# Fitting a nanobody to the strands and loops of a DUF4286 protein

A surface that mixes oily side chains, charged loops and exposed backbone poses an awkward chemical problem. Covering the oily parts is favorable, but each polar group that loses its water needs a new partner. This site on a DUF4286 domain-containing protein from Bacteroidota presented that mixture to a nanobody.

Target sequence: MFIHNETINVDESINEKWLTWMHDVNIPAILETGKFISIKLCHVLVEEDMGGITYAVQYTAANKTDLQQFLAEESYKFKEAEMKLFSGKFGTFATQLKVISEISK

Starting nanobody: QVQLVETGGGLVQAGGSLRLSCATSGFIIDGYLVGWYRQAPGKERELVASIYLADRIKYADSVKGRFTISRDNAKNTISLEMNSLKPDDTAVYYCNIKGPGPDGLDNWGQGTQVTVSS

Computed backbone of the complex, before any changes:
Amino acid sequence: MFIHNETINVDESINEKWLTWMHDVNIPAILETGKFISIKLCHVLVEEDMGGITYAVQYTAANKTDLQQFLAEESYKFKEAEMKLFSGKFGTFATQLKVISEISK
Amino acid sequence: QVQLVETGGGLVQAGGSLRLSCATSGFIIDGYLVGWYRQAPGKERELVASIYLADRIKYADSVKGRFTISRDNAKNTISLEMNSLKPDDTAVYYCNIKGPGPDGLDNWGQGTQVTVSS
């Protein structure tokens, strides 16, 4: 399994709108592409020098091909939608991860 | 690799002006907290000016009205215009870039010396 991890700092002025849009619109639409098996939206528990609120969004793909296809062919329209709504009010950083193991109780 | 290179430091008489520039490479600076810090001998490094997103600009009280921070996203540069310089502004000036979250970038340049003679 592969994870696209996106760290996002959201300005306080848009925080509630961004959370609602992420939950009700953006995440469901991304899942509809069929490229991810799950998406987690997490609050990052740190104080930021820049202010705002920091989140981590983890997009889990079953395989590398699905992740690569999403990034190449689909991700741009979701980025455009986010920019249309919230331009100038968020900063983002992304990392690609391969799951090496997962051990549960 | 992320690299930051400061230029524009030097020796100037009190009342003079300098323009510092920070060239960045390896990423686009839009969406990052960017700033200038300074450290005088025997003192702690202190924030001089910072800019985040569109319009979140901060200045140290000691430089308000004299210094102006700006960034040029097309050139990947951050600038500090320093006017009405005082001997107390003598320090090594550092460029800093910080990304969101604990795994975000936190990178410093090597610094450029600014010396203001009375």
């Amino acid at each position: 399994m592969f994870i696209h991890n996106e760290t996002i700092n959201v300005d306080e002025s848009i925080n509630e709108k961004w959370l609602t849009w992420m939950h009700d619109v953006n995440i469901p639409a991304i899942l509809e592409t069929g490229k991810f098996i799950s998406i987690k939206l997490c609050h990052v528990l740190v104080e930021e020098d820049m202010g705002g609120i920091t989140y981590a969004v983890q997009y889990t793909a079953a395989n590398k091909t699905d992740l690569q296809q999403f990034l190449a062919e689909e991700s741009y329209k979701f980025k455009e939608a986010e920019m249309k709504l919230f331009s100038g009010k968020f900063g983002t950083f992304a990392t690609q991860l391969k799951v090496i193991s997962e051990i549960s109780k | 690799q992320v690299q930051l290179v400061e230029t524009g430091g030097g020796l100037v008489q009190a009342g003079g002006s300098l323009r510092l520039s920070c060239a960045t490479s390896g990423f686009i600076i839009d969406g990052y907290l960017v700033g200038w810090y300074r450290q005088a001998p025997g003192k702690e490094r202190e924030l001089v000016a910072s800019i985040y997103l569109a319009d979140r600009i901060k200045y140290a009280d000691s430089v308000k009205g004299r210094f102006t921070i700006s960034r040029d996203n097309a050139k990947n540069t951050i600038s500090l215009e320093m006017n009405s310089l005082k001997p107390d502004d003598t320090a090594v000036y550092y460029c800093n870039i910080k990304g969101p979250g604990p795994d975000g970038l936190d990178n410093w340049g090597q610094g450029t010396q600014v010396t203001v003679s009375s």

Every structure here was predicted, and every verdict on binding was computed from those models rather than measured. Residues are numbered sequentially along each chain, without an antibody numbering scheme. The nanobody's three binding loops are CDR1, CDR2 and CDR3.

## CDR1 and CDR2

Trial 1 combined L33M in CDR1 with Y52D in CDR2, and predicted binding was weaker than for the starting design. The changes put a flexible side chain in place of a branched one and an acid in place of an aromatic ring. Neither design could be placed reliably on the target, so contacts could not explain the difference. Both changes were dropped.

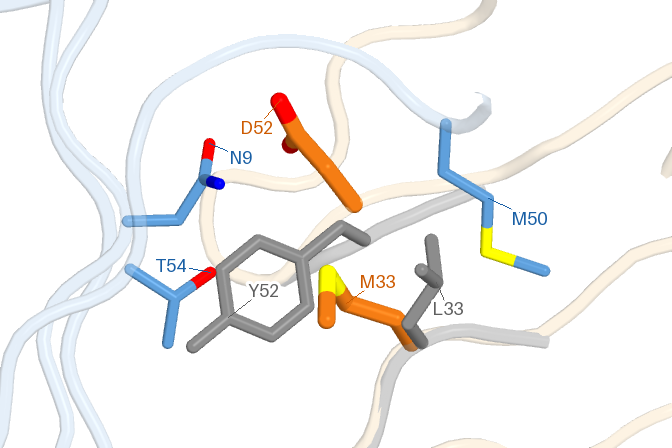
Y52D and L33M near target N9, M50 and T54, with the old binder laid onto the new pose, old side chains in gray, new ones in orange and target residues in blue. Each close-up shows one of several predicted models, with close polar atoms joined by dashes; a bond that most other predictions lack is treated as absent in the text.

## CDR3 and the target's strands

In trial 2, the L105P variant gained predicted strength over the starting design. A credible binding arrangement emerged, with this CDR3 proline resting against target F93. Proline offers a compact nonpolar ring and also restricts the backbone, and either property may have helped. It was kept.

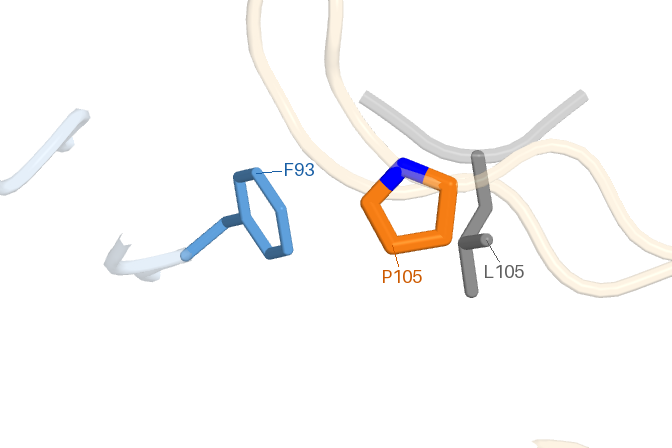
L105P beside target F93.

Trial 3 introduced P100K, G101P and P102M in CDR3, which appeared highly detrimental to modelled binding. Binder P100 had nestled against target T7, M50, T92 and F93, the backbone of G101 had hydrogen-bonded to target E48, and P102 had leaned on target V46. The variant had no dependable placement. Moving prolines and removing a glycine may have reshaped the loop, and the changes were discarded.

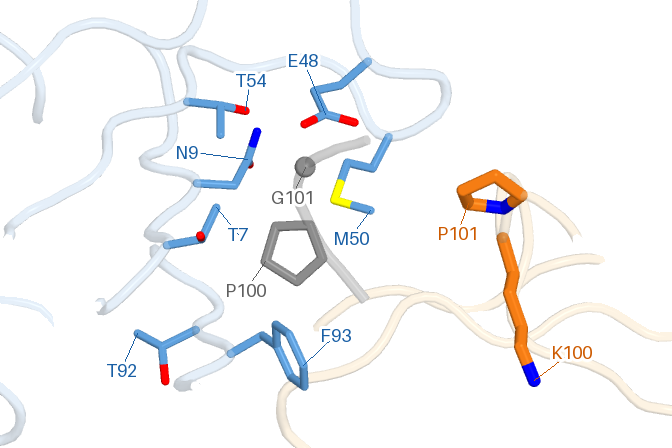
P100K and G101P, with the variant laid onto the earlier design's pose, near target T7, E48, M50, T92 and F93.

## Around target N9, D11 and F90

After D30N and G31Y in CDR1 and L53H in CDR2, the changes of trial 4, predicted binding improved. Position 30 stayed peripheral. Where glycine had only grazed the surface, Y31 lay across target M83, F90, G91 and T92, pairing its backbone with that of T92. Binder L53 had rested on target G88, K89 and F90, whereas H53 packed among target N9, V10, D11, K89 and F90, hydrogen-bonding to the N9 side chain and the backbones of N9 and K89.

Histidine's flat, polar ring plausibly suited this mixed patch, though no change was tested alone. Nearby, binder A54 gained a backbone hydrogen bond to target G88. The trio was carried forward, despite costing binder Y52 its hydrogen bond to target N9 and binder K98 its salt bridge to target D49.

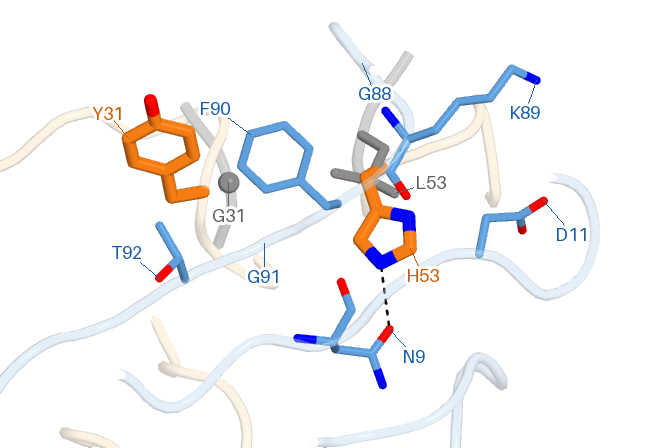
L53H and G31Y among target N9, D11, K89, F90 and T92.

With H53R and P100L, in trial 5, the binder was expected to hold the target far less avidly. The model no longer settled on an arrangement, leaving no clear counterpart to the histidine's hydrogen bonds or the proline's packing on target T7, T92 and F93. Arginine may have been too long for the histidine's niche, but the CDR3 change could also have been responsible. Neither was kept.

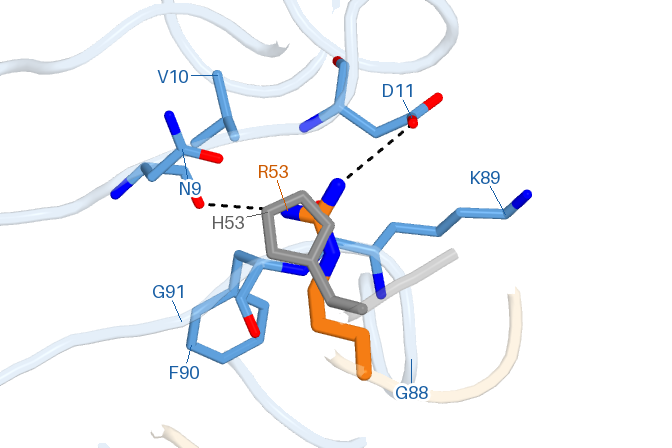
H53R near target N9, V10, D11, K89 and F90.

Trial 6 tested R56K in CDR2, and computed affinity improved on the best design so far. Arginine had formed a salt bridge with target D11 and touched target M50. Lysine preserved both contacts, adding a salt bridge to target E12 and a hydrogen bond to the M50 backbone. Since the charge was unchanged, its smaller tip probably fitted better among these partners. K56 stayed.

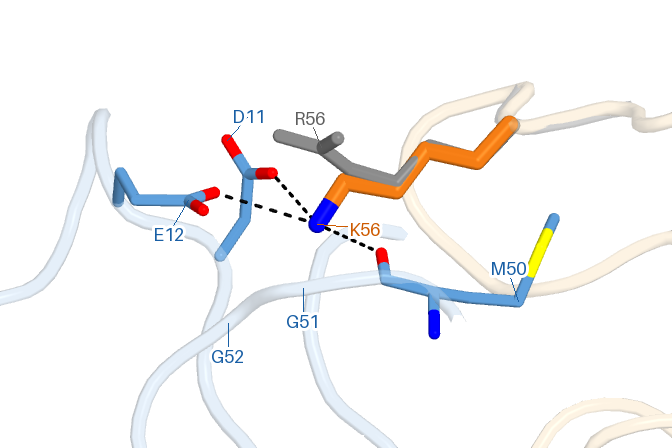
R56K beside target D11, E12 and M50.

## The target strand from F90 to F93

Trial 7 brought Y31G, A54E and D103L, and predicted binding was much weaker than for the best design so far. No reliable complex emerged. Glycine removed the ring that had covered target M83 and F90, while glutamate put a negative charge where alanine had touched target D11, inviting repulsion. Either could have hurt. Binder D103, in CDR3, had merely brushed target F93. The set was dropped.

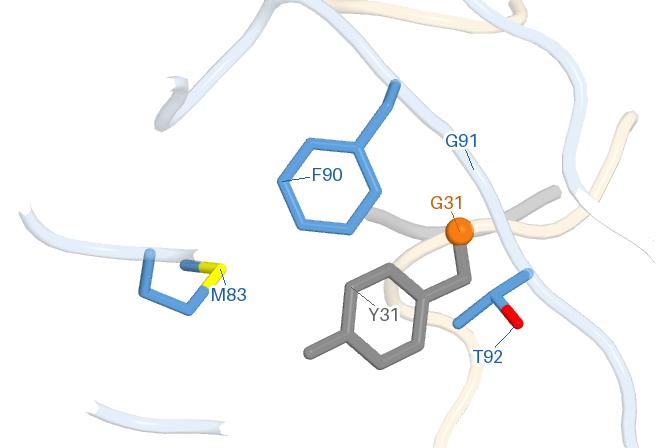
Y31G near target M83, F90, G91 and T92.

In trial 8, the variant carrying Y31R, Y32D and D103N lost a great deal of predicted strength. Two neighboring CDR1 aromatics became charged, and the binder's placement became uncertain. Y31 had packed broadly, whereas Y32 and D103 had only skimmed the target around F93. That made position 31 a plausible but unproven culprit. None of the changes survived.

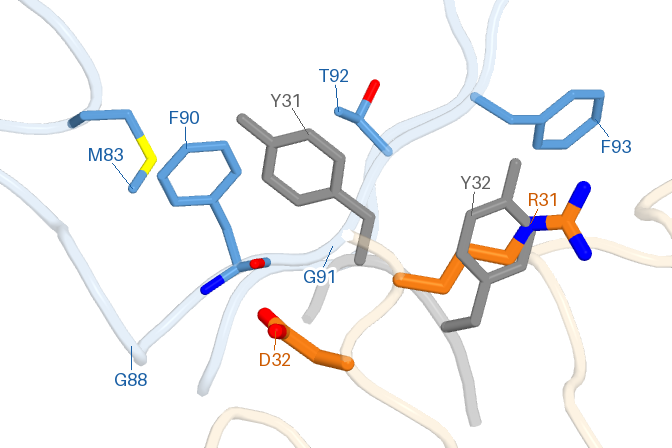
Y31R and Y32D near target M83, F90, T92 and F93.

P100I alone, in trial 9, appeared strongly detrimental to computed binding. Proline had contacted target T7, I8, T92 and F93, while isoleucine packed against target T7 and N9. Hydrogen bonds also disappeared in all three loops: from binder Y31 to target T92, K56 to target M50, and G101 to target E48. In this sequence background, replacing the proline seemed to shift the wider interface, and P100 was retained.

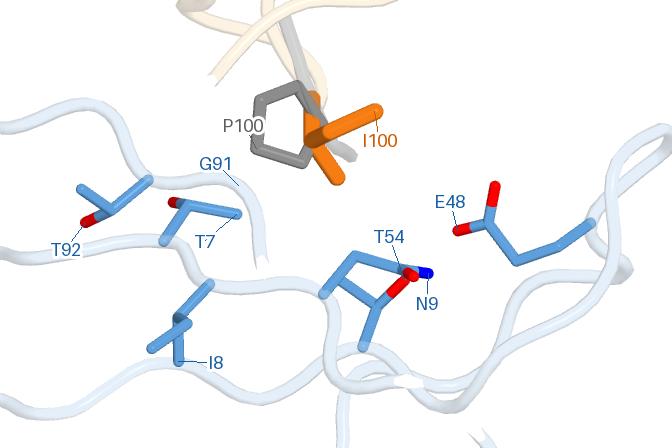
P100I among target T7, I8, N9, E48 and T92.

After Y31S, L33F and D103Y in trial 10, predicted binding deteriorated. The small serine only grazed target G91, F33 lost the contact that leucine had made with target M50, and Y103 remained marginal beside target F93. CDR1 found other contacts, including a backbone hydrogen bond from N30 to target T92, but H53 lost its bonds to the backbones of target N9 and K89. The exchange was apparently a poor one, and the variant was set aside.

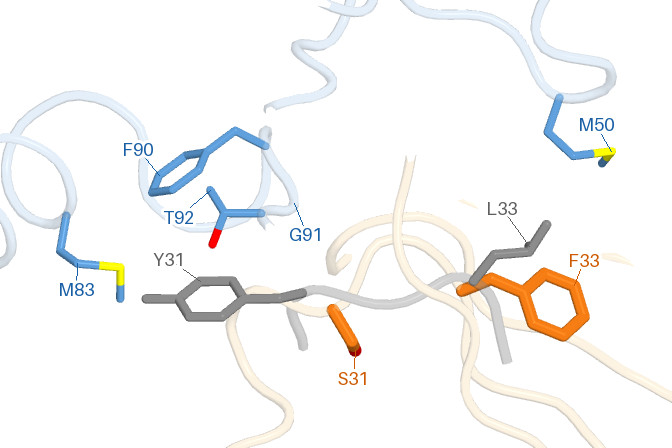
Y31S and L33F near target M50, M83, F90 and G91.

## The target loop at D49 and M50

With L33V in CDR1 and K98R in CDR3, in trial 11, the binder was predicted to grip the target more avidly. The smaller valine still touched target M50. K98 had lacked a steady partner, but arginine formed a salt bridge with target D49, perhaps thanks to its longer reach. Binder S50 also met target M50, and K58 hydrogen-bonded to the backbone of target D49, although Y31 lost its backbone bond to target T92. Both changes were kept, their separate contributions unknown.

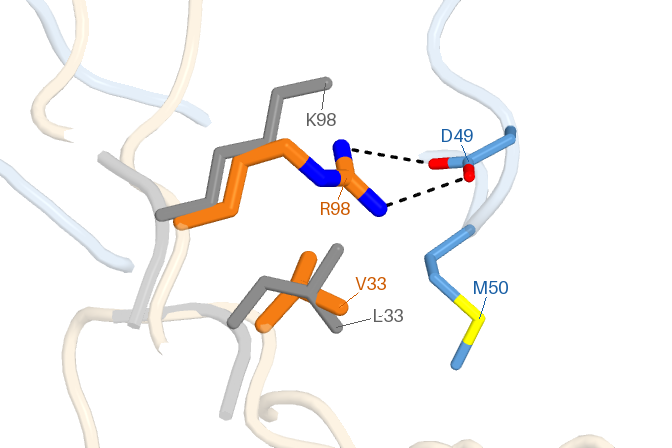
L33V and K98R beside target D49 and M50.

Trial 12 tested K58W in CDR2, and computed affinity declined sharply from the best design so far. Lysine had lain against target M50 and bonded to the D49 backbone, while tryptophan made no lasting target contact. Binder S50 and Y52 also lost their packing on target M50 and N9, respectively. A slender, positive side chain seemed to suit this acidic loop better than a bulky ring, and K58 stayed.

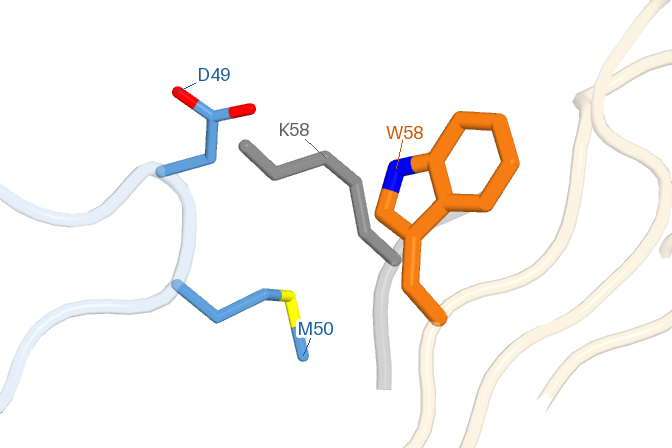
K58W near target D49 and M50.

## The interface rim and CDR3

Trial 13 paired N30D with D103L, and predicted binding was about equal to that of the best design so far. Position 30 brushed target G88 and F90 as either amide or acid. L103 lightly touched target N5, F93 and T95, where aspartate had grazed only F93, and binder G101 lost its hydrogen bond to target E48. Neither change was adopted.

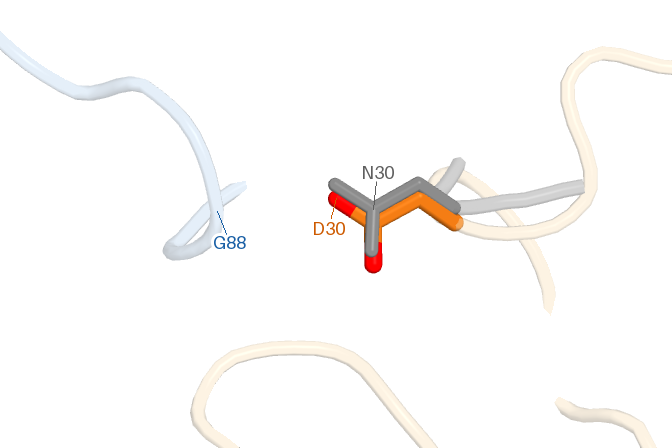
N30D near target G88.

In trial 14, the D106N variant roughly kept the predicted strength of the best design so far. This CDR3 position had no steady target partner before or after, which may be why removing its charge mattered little. The change was not carried forward.

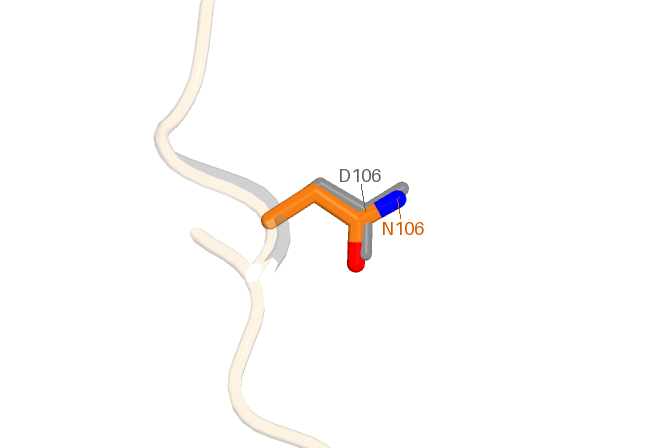
D106N, with no target residue close enough to be drawn.

D103L alone, in trial 15, appeared inconsequential for modelled binding. Leucine again extended a faint contact with target F93 to N5 and T95. Binder Y32 gained packing on target F93, P100 traded target T7 and N9 for T92, and G101 lost its bond to target E48. Gains and losses may have cancelled, and the best design so far stood.

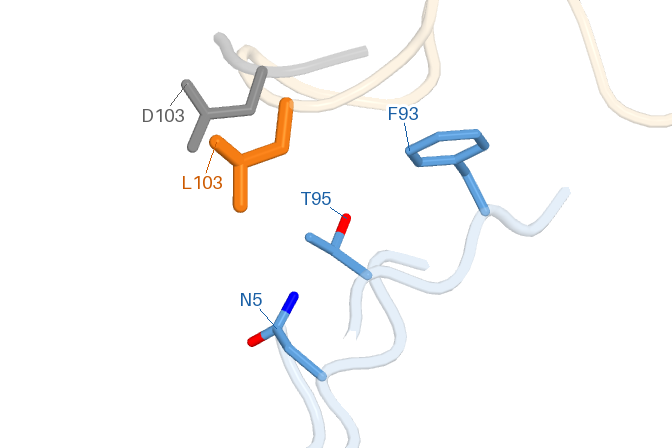
D103L beside target N5, F93 and T95.

After P100I, D103L and D106N together, in trial 16, predicted binding improved. L103 now packed against target T95, and binder P102 moved from target V46 to V44. In place of proline's firmer packing on target T7, N9 and F93, I100 made glancing contacts with those residues and target E48, D49 and T54. N106 still had no steady partner, and G101 lost its bond to target E48.

Singly, two of these changes had been neutral, and P100I had been very damaging in an earlier background. The combination may have let CDR3 settle differently, possibly helped by the intervening L33V and K98R, but the contacts did not fully explain the gain. All three were kept.

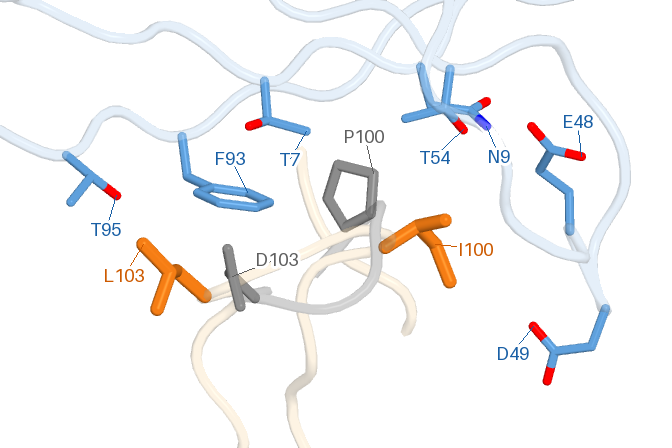
P100I and D103L among target T7, N9, E48, D49, F93 and T95.

## The whole interface

The design from trial 16 was the best overall, with a confidently modelled interface and far better predicted binding than the start. It carried D30N, G31Y, L33V, L53H, R56K, K98R, P100I, D103L, L105P and D106N.

Final nanobody: QVQLVETGGGLVQAGGSLRLSCATSGFIINYYVVGWYRQAPGKERELVASIYHADKIKYADSVKGRFTISRDNAKNTISLEMNSLKPDDTAVYYCNIRGIGPLGPNNWGQGTQVTVSS

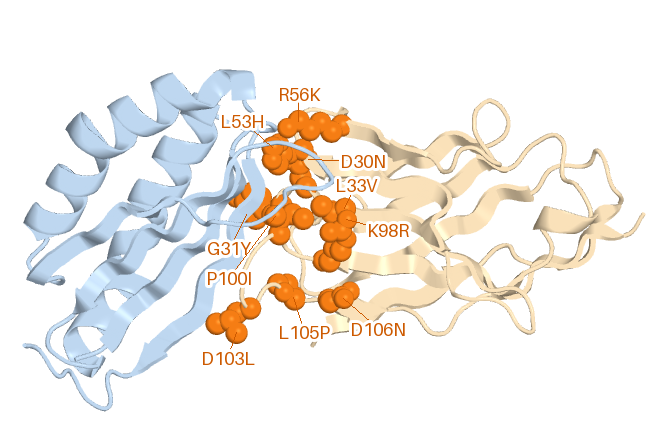
The final complex, with the target in pale blue, the binder in pale orange and side chains that differ from the start as orange spheres.

The predictions favored a broad aromatic side chain at binder position 31, covering target M83 and F90 through T92, and a polar ring at 53 that could both pack and hydrogen-bond around target N9 and K89. They favored positive partners for the target's acids, with K56 facing D11 and E12 and R98 facing D49. Target M50 was enclosed by binder V33, S50, Y52, K56 and K58. In CDR3, nonpolar P102, L103 and P105 met target V44, T95 and F93, respectively.

The models disfavored tryptophan at binder position 58, along with combinations that removed Y31, put arginine at 53, placed acids at 52 or 54, or rewrote positions 100 to 102 at once. Position 100 depended on context, so the predictions argued against replacing its proline without considering the rest of the loop.